An arginine on a β-strand stood in the middle of this site, within reach of both antibody chains. It belonged to the biotin carboxyl carrier protein subunit of acetyl-CoA carboxylase from Bradyrhizobium.

Target: MLMVETRIVAELSGRIISLSVGVGDKVGEGQEVAVVEAMKMEIPLASPVSGVVVGVFCQPDEMVSEGAPILSIKFASEEGSHDA

Starting antibody Fv: VH: QVQLVQSGAEVKKPGSSVKVSCKASGGSISEFAIGWVRQAPGQGLEWVGSVISIFGITNYARKFQGRVTITADKSSNIAYMELTSLRFEDTAVYYCARLNVIVEGNRIHAEPDDDDVWGQGTTVTVSS VL: QSALTQPPSASGSPGQSVTISCTGTYNDVRLYYYVSWYQQHAGKVPKLMIFEATKRPSGVPDRFSGSKSGNTASLTVSGLQAEDEADYYCSSFVISIDELVFGGGTKLTVL

Modelled complex:
């Protein structure tokens, strides 16, 4: 089983409006995990993978710079997907 | 629990090459990254490079570019670091260490996480 | 010269707190979120004390703490003990050069 950590970062400077998951939560691919306000728009962030949240780097109402980490998600590939 | 065991000490002449091995047990080297760190006598720690075998990615510090090759053999569970055109300044202890694989958009690289595992170190001495 | 700057030495008396700084020359906000700190006693392999700026691996005493502010990451050792005398290195992945780097190291002396 391969375990890979995927980080979700702010694509624009903004304010964290909400975090809908915490460390230990299971998430699905495409599941909304956070909302960031940037340029007066609320931008939902979705998990790119199915996995388990292993890091939360920010809090609601926190201002974040472009590139700042928001969440990390560890996911597992099925056995055999990586040909040994 | 993952363990890393390195090959024994080497004495080499200037201009030759050295290949240090790092055998993993308790886990497959395809499940993590292997980083290589060196430390010359009385000096600080210095990253040499890393391999992320599952993605076929290697990274070399610019100081070693062109002289270092880092590989991993999944079937034997051994990672290797080969340094060529050895100089007196390459005299150091060489360590391998387990690192986590990080995906961040299009970037894939290695960083430490809570599973801190180091090899015991391999002393490489370059002398005439 | 290292891209991560640490003071070459630090000292404190038993029971005191000592803070070691790690300052980057790069304007990359991620560098300071992902700083790790290593402890190395003479003749020993390095040991990870902090990763991702503030997290402690299992088995590391909670008197070791990491923090960040602006372009500086810090390691604080509280309740200083004789066994804390060692070299301390910060490290991070620097996106602009696509490399892991170490700071120059700080020798911590317990008086």
């Amino acid at each position: 089983m391969l375990m890979v950590e995927t980080r979700i970062v702010a694509e624009l400077s903004g304010r964290i409006i909400s975090l809908s998951v915490g460390v230990g939560d299971k998430v699905g691919e495409g599941q909304e995990v956070a909302v960031v306000e940037a340029m007066k728009m609320e931008i939902p962030l979705a998990s790119p993978v199915s996995g388990v949240v292993v890091g939360v780097f920010c809090q609601p109402d926190e201002m974040v710079s472009e590139g700042a980490p928001i969440l990390s998600i560890k996911f597992a590939s099925e056995e055999g997907s990586h040909d040994a | 629990q993952v363990q890393l065991v390195q090959s024994g000490a080497e004495v080499k002449k200037p201009g030759s090459s050295v290949k240090v091995s790092c055998k993993a047990s308790g886990g497959s080297i395809s499940e993590f990254a292997i980083g290589w760190v060196r430390q010359a006598p009385g000096q600080g720690l210095e990253w040499v490079g890393s391999v992320i075998s599952i993605f076929g990615i290697t990274n070399y510090a610019r100081k070693f570019q062109g002289r270092v090759t880092i590989t991993a053999d999944k079937s034997s569970n051994i990672a290797y670091m080969e340094l060529t055109s050895l100089r007196f300044e390459d005299t150091a202890v060489y360590y391998c260490a387990r690192l986590n694989v990080i995906v961040e958009g299009n970037r894939i690289h290695a960083e430490p996480d809570d599973d801190d595992v180091w090899g015991q170190g391999t002393t490489v001495t370059v002398s005439s | 010269q290292s891209a991560l700057t640490q003071p070459p030495s630090a000292s404190g008396s038993p029971g005191q707190s000592v803070t070691i700084s790690c300052t980057g020359t790069y304007n990359d906000v991620r560098l300071y979120y992902y700083v790790s700190w290593y402890q190395q006693h003479a003749g020993k392999v390095p040991k990870l004390m902090i990763f991702e700026a503030t997290k402690r691996p299992s088995g590391v005493p909670d008197r070791f703490s990491g923090s960040k502010s602006g372009n500086t990451a810090s390691l604080t050792v509280s309740g200083l003990q004789a066994e804390d005398e060692a070299d301390y290195y910060c490290s991070s992945f620097v996106i602009s050069i696509d490399e892991l780097v170490f700071g120059g190291g700080t020798k911590l002396t317990v008086l």

All structures and outcomes here were computed, with predicted interface quality standing in for measured affinity. Numbering is sequential along each chain.

In the starting model, heavy-chain Val101 and Val103 of CDR-H3 paired backbone to backbone with the target strand carrying Glu5 and that arginine, Arg7. Heavy-chain Ile54 and Phe55 covered target Leu2 and Val4, while the light chain lay over target Phe57 and Pro69. Each mutant was made from the best design so far, its parent.

Heavy-chain E111Y was predicted to be neutral and was not kept. Glu111 had formed a salt bridge with target Arg7, whereas tyrosine found no lasting partner, and heavy-chain Val101 lost its backbone bond to target Glu5. The bridge seemed dispensable in this parent.

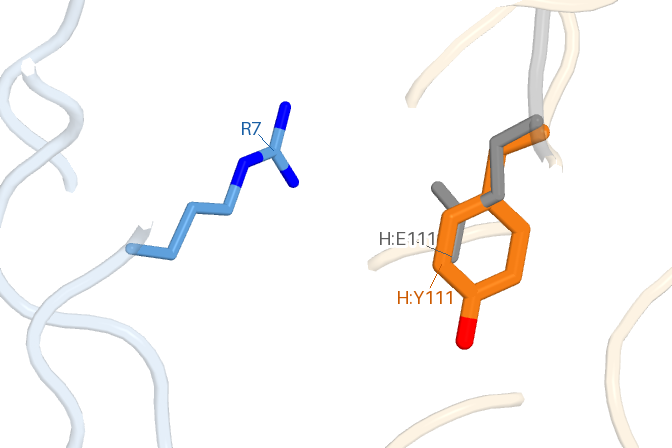
Heavy-chain E111Y beside target Arg7, with the old side chain gray, the new one orange and target residues blue. Each close-up shows one of several predicted models, with close polar atoms joined by dashes; only those that persist from model to model count as bonds in the text.

Heavy-chain E104Y with light-chain Y33W was strongly disfavored by the calculation. Glu104 had rested against target Arg7 and Val9, and Tyr33 against target Ala68 and Pro69. The larger rings may have been hard to fit, but the mutant could not be placed reliably enough to tell.

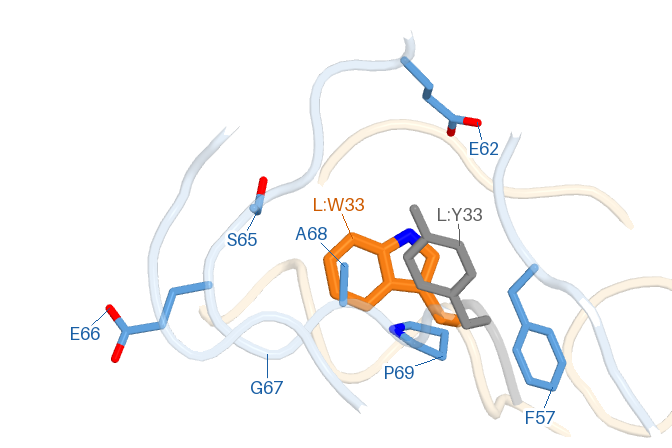
Light-chain Y33W near target Phe57, Ala68 and Pro69.

The heavy-chain pair I54V and I102G was predicted to bind far worse. Both changes trimmed packing side chains, Ile54 on target Leu2 and Ile102 on target Glu5 and Arg7. Glycine might also have loosened the paired strand, though no dependable binding mode emerged.

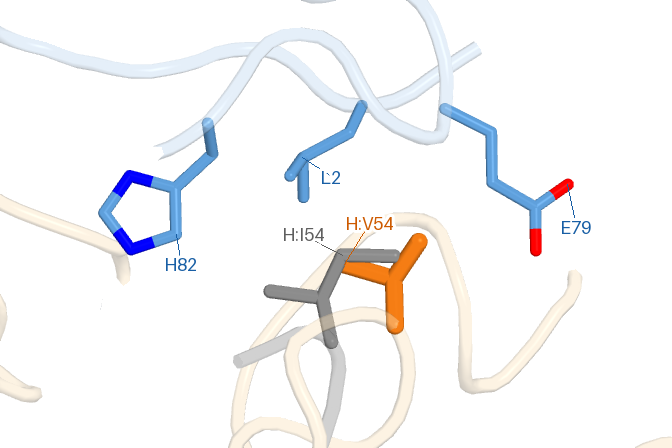
Heavy-chain I54V with target Leu2, Glu79 and His82.

Heavy-chain E31D and V103R were predicted to strengthen binding greatly, and this mutant became the parent. Glu31 had only grazed the target's N-terminus; the shorter Asp31 lay against target Met1 and hydrogen-bonded to its backbone. Arg103 preserved the backbone pairing while exchanging contact with target Val4 for Thr6. Heavy-chain Phe55 and Val101 also reached target Leu2. A closer fit along the strand could explain the gain, which neither change could claim alone.

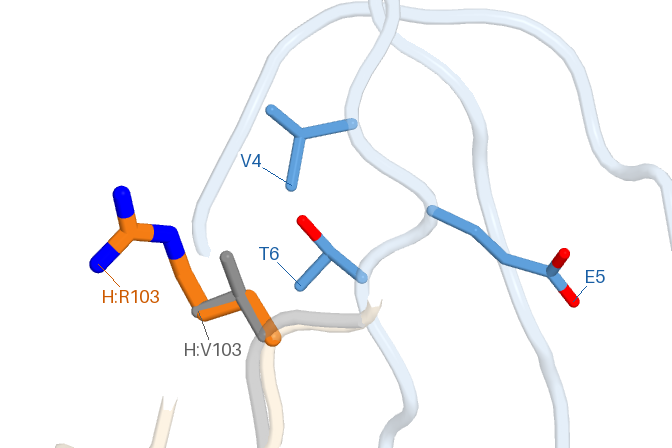
Heavy-chain V103R along target Val4, Glu5 and Thr6.

Combining heavy-chain F55M and E104W was predicted to be highly deleterious. Met55 held on to target Leu2 but lost Val4, and Trp104 touched target Val9 where the glutamate had lain against Arg7. Either loss could have mattered.

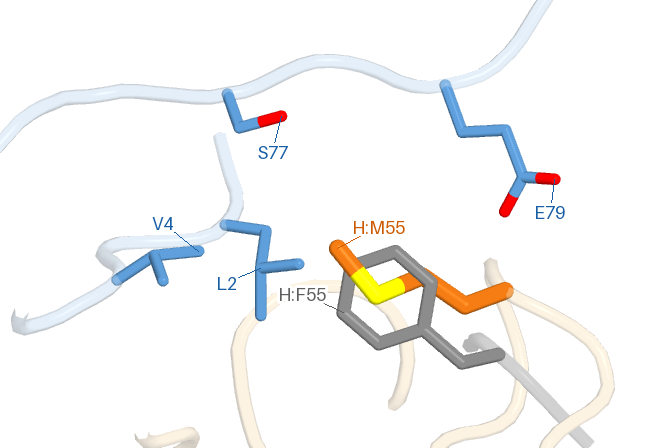
Heavy-chain F55M near target Leu2, Val4 and Glu79.

Light-chain Y34F was favored by the calculation and carried forward. Removing the hydroxyl cost a hydrogen bond to target Arg7, yet the ring still sat against target Arg7, Phe57 and Pro69. Presumably this partly hydrophobic patch suited a plain ring better than a polar one.

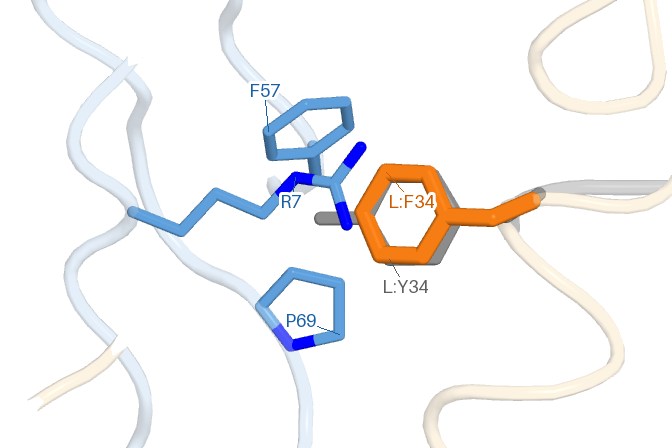
Light-chain Y34F among target Arg7, Phe57 and Pro69.

Heavy-chain E111W with light-chain F34E was predicted to weaken binding sharply. The changes removed both the Glu111 bridge to target Arg7 and the ring covering target Phe57 and Pro69. A carboxylate probably suited that patch poorly, but the modelled complex was too uncertain to show new contacts.

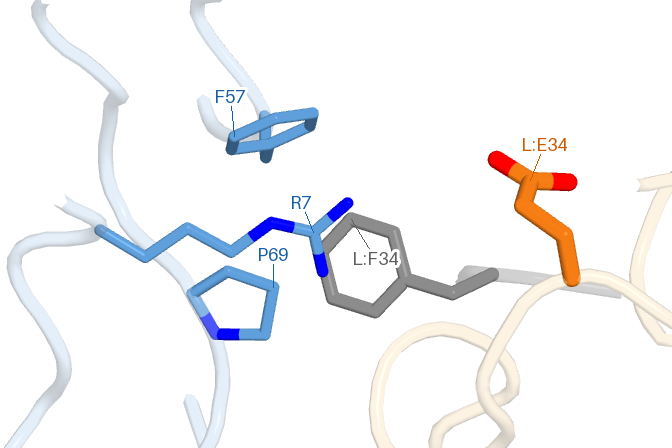
Light-chain F34E with target Arg7, Phe57 and Pro69.

Much weaker binding was predicted for heavy-chain I102L with light-chain Y33T. Leu102 still met target Glu5 and Arg7, and Thr33 still met target Phe57 and Pro69. Elsewhere, some packing on target Val4 and Gly67 disappeared, while light-chain Glu52 gained a salt bridge to target Arg7. These shifts hardly explained so large a drop, although β-branched isoleucine may have supported the strand better.

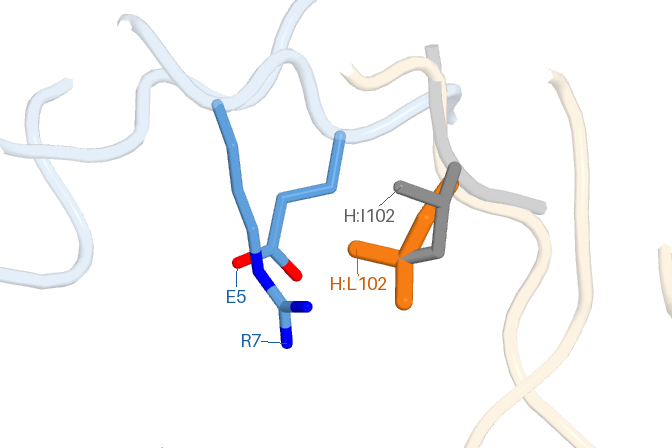
Heavy-chain I102L beside target Glu5 and Arg7.

Heavy-chain I54F with light-chain E52W was predicted to bind better, and both changes entered the parent. Phe54 kept target Leu2 and extended to Ser77, Glu78 and Glu79. Trp52 removed a negative charge from beside target Glu5 and spread from target Phe57 onto Val54 and Gly55. Broader packing and less repulsion plausibly outweighed a lost salt bridge between heavy-chain Glu104 and target Arg7.

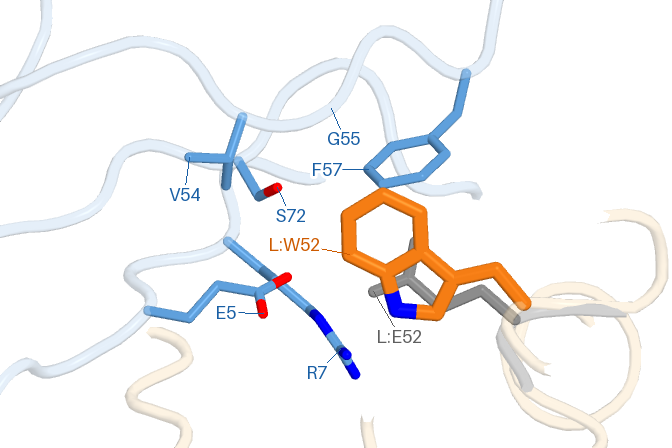
Light-chain E52W with target Glu5, Val54, Gly55 and Phe57.

The calculation strongly disfavored light-chain F34K. The ring's packing on target Arg7, Phe57 and Pro69 vanished, leaving a positive charge next to the arginine. Heavy-chain Glu104 recovered its bridge to that residue, apparently too little compensation.

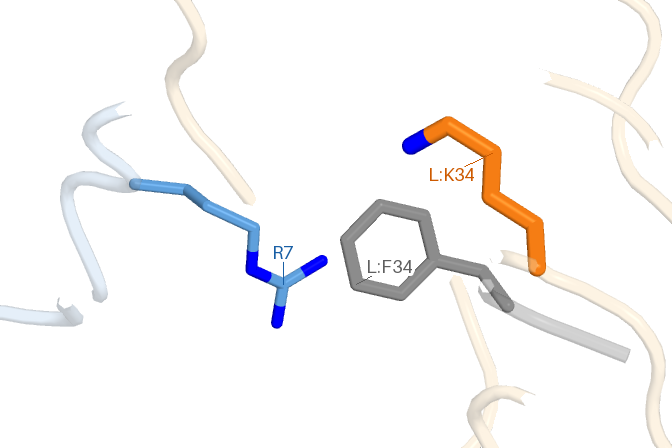
Light-chain F34K beside target Arg7, with the parent laid onto the new pose.

Heavy-chain S30T with light-chain F34H was predicted to bind worse. Residue 30 only skimmed the target in either form. His34 retained the ring contacts and hydrogen-bonded to target Arg7, as tyrosine had. This again suggested a preference for a nonpolar ring, though S30T might have contributed.

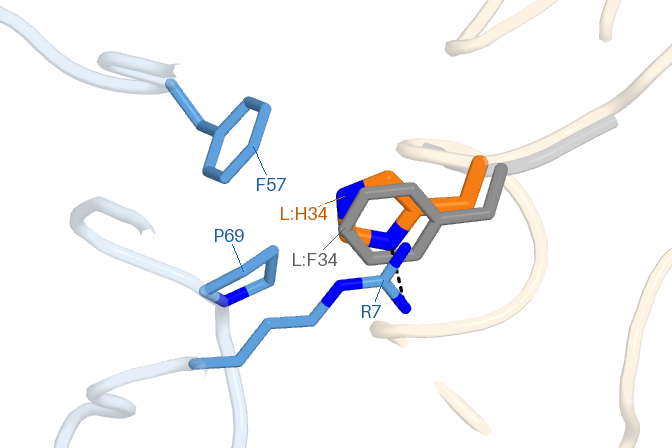
Light-chain F34H among target Arg7, Phe57 and Pro69.

Together, heavy-chain D31Y and E111R were predicted to be strongly deleterious. Tyr31 maintained the contacts with target Met1, but Arg111 turned attraction to target Arg7 into a meeting of like charges. Heavy-chain Phe54 also lost target Ser77 and Glu79, and its neighbor Phe55 lost target Val4. Repulsion, disturbance by the bulkier tyrosine, or both could have been responsible.

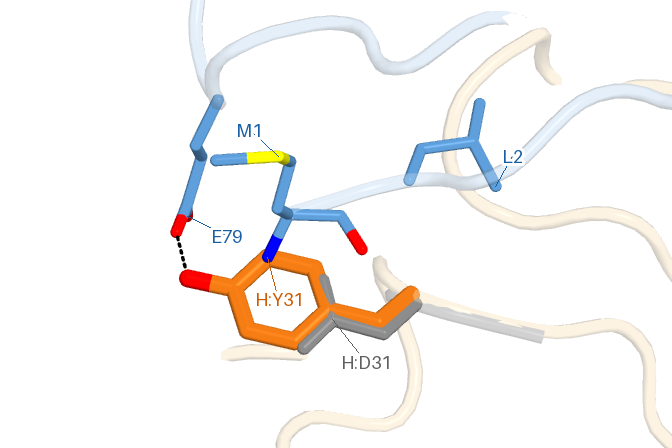
Heavy-chain D31Y near target Met1, Leu2 and Glu79.

Heavy-chain F55M with I108L left predicted binding about the same, so the parent stayed. Met55 again gave up target Val4, which Leu108 now brushed where Ile108 had made no regular contact. This pointed to E104W as the likelier liability in the earlier pair, although the parent and partner change differed.

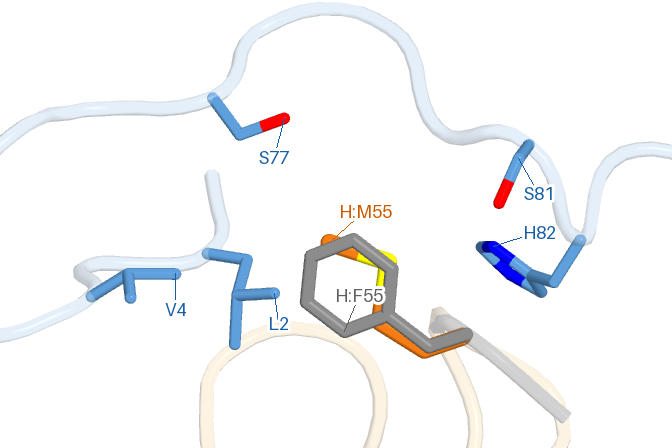
Heavy-chain F55M near target Leu2, Val4 and Ser77.

Light-chain Y33V was neutral in the calculation and was not adopted. Valine touched target Phe57 and Pro69 just as tyrosine had, so a small hydrophobic side chain seemed sufficient.

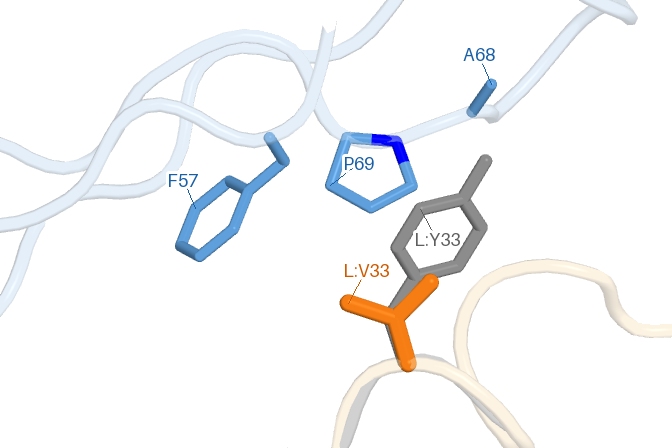
Light-chain Y33V with target Phe57, Ala68 and Pro69.

Heavy-chain N100R made little difference to predicted binding and was set aside. A hydrogen bond to target Glu5 became a salt bridge, whose benefit may have been offset by desolvating and ordering a long side chain.

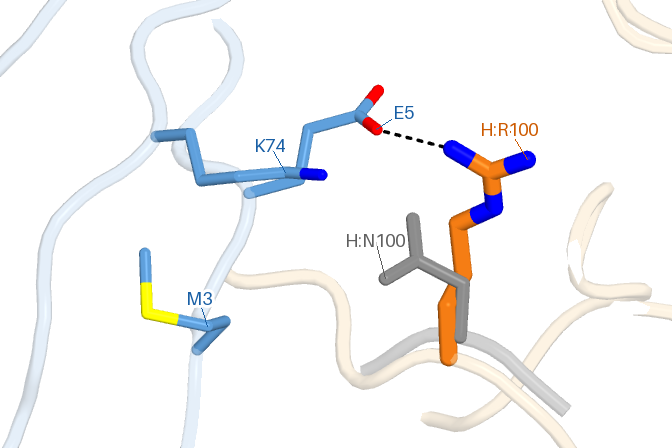
Heavy-chain N100R near target Met3, Glu5 and Lys74.

Light-chain W52L was predicted to weaken binding. Leucine reached target Phe57 but not Val54 or Gly55, and packing thinned elsewhere too. Since both side chains were uncharged, tryptophan's breadth appeared to matter beyond any relief of repulsion.

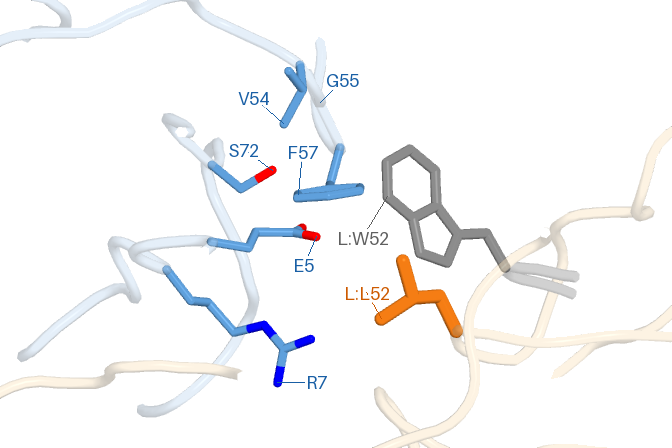
Light-chain W52L with target Val54, Gly55 and Phe57.

Heavy-chain R103Y with E111W was heavily disfavored by the calculation. Arg103 had paired with the target backbone at Glu5 and Arg7, and Glu111 had bridged to the latter. Two added rings may have distorted CDR-H3, but there was no trustworthy placement to confirm it.

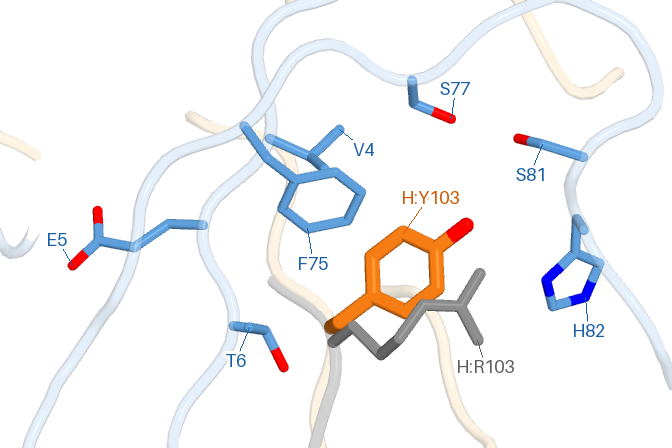
Heavy-chain R103Y along target Val4, Glu5 and Thr6.

The best design carried heavy-chain E31D, I54F and V103R with light-chain Y34F and E52W. It was predicted to bind far better than the start, through a confidently modelled interface that also included a salt bridge from heavy-chain framework Lys74 to target Glu79.

Final design: VH: QVQLVQSGAEVKKPGSSVKVSCKASGGSISDFAIGWVRQAPGQGLEWVGSVISFFGITNYARKFQGRVTITADKSSNIAYMELTSLRFEDTAVYYCARLNVIREGNRIHAEPDDDDVWGQGTTVTVSS VL: QSALTQPPSASGSPGQSVTISCTGTYNDVRLYYFVSWYQQHAGKVPKLMIFWATKRPSGVPDRFSGSKSGNTASLTVSGLQAEDEADYYCSSFVISIDELVFGGGTKLTVL

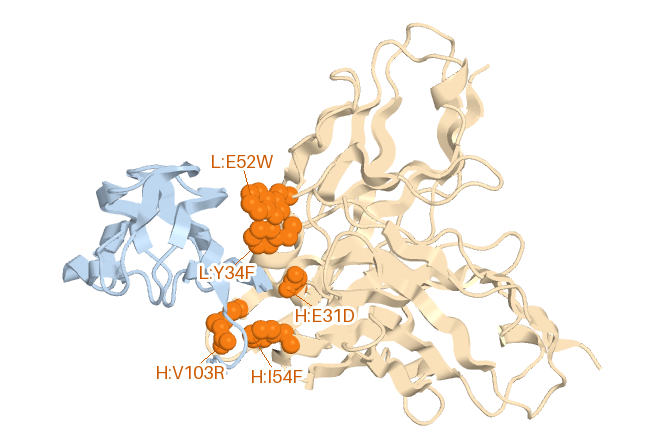
The final complex, with the target pale blue, the binder pale orange and side chains differing from the start as orange spheres.

Overall, the predictions favored a binder that paired heavy-chain residues 101 and 103 with the target backbone at Glu5 and Arg7, keeping isoleucine between them. Heavy-chain Asp31 at the target's N-terminus and Arg103 were favored as a pair, as were heavy-chain Phe54, spanning target Leu2 and residues 77 to 79, and light-chain Trp52. The clearest single preferences lay in the light chain: a nonpolar ring at 34 against target Arg7, Phe57 and Pro69, and a broad aromatic at 52 over target Val54, Gly55 and Phe57. Light-chain 33 tolerated valine, and heavy-chain 100 tolerated arginine. The calculation disfavored mutants with charge at light-chain 34, a positive residue at heavy-chain 111 facing target Arg7, substitutions at heavy-chain 102, or large rings at heavy-chain 103 or 104, though most of those warnings rested on paired changes.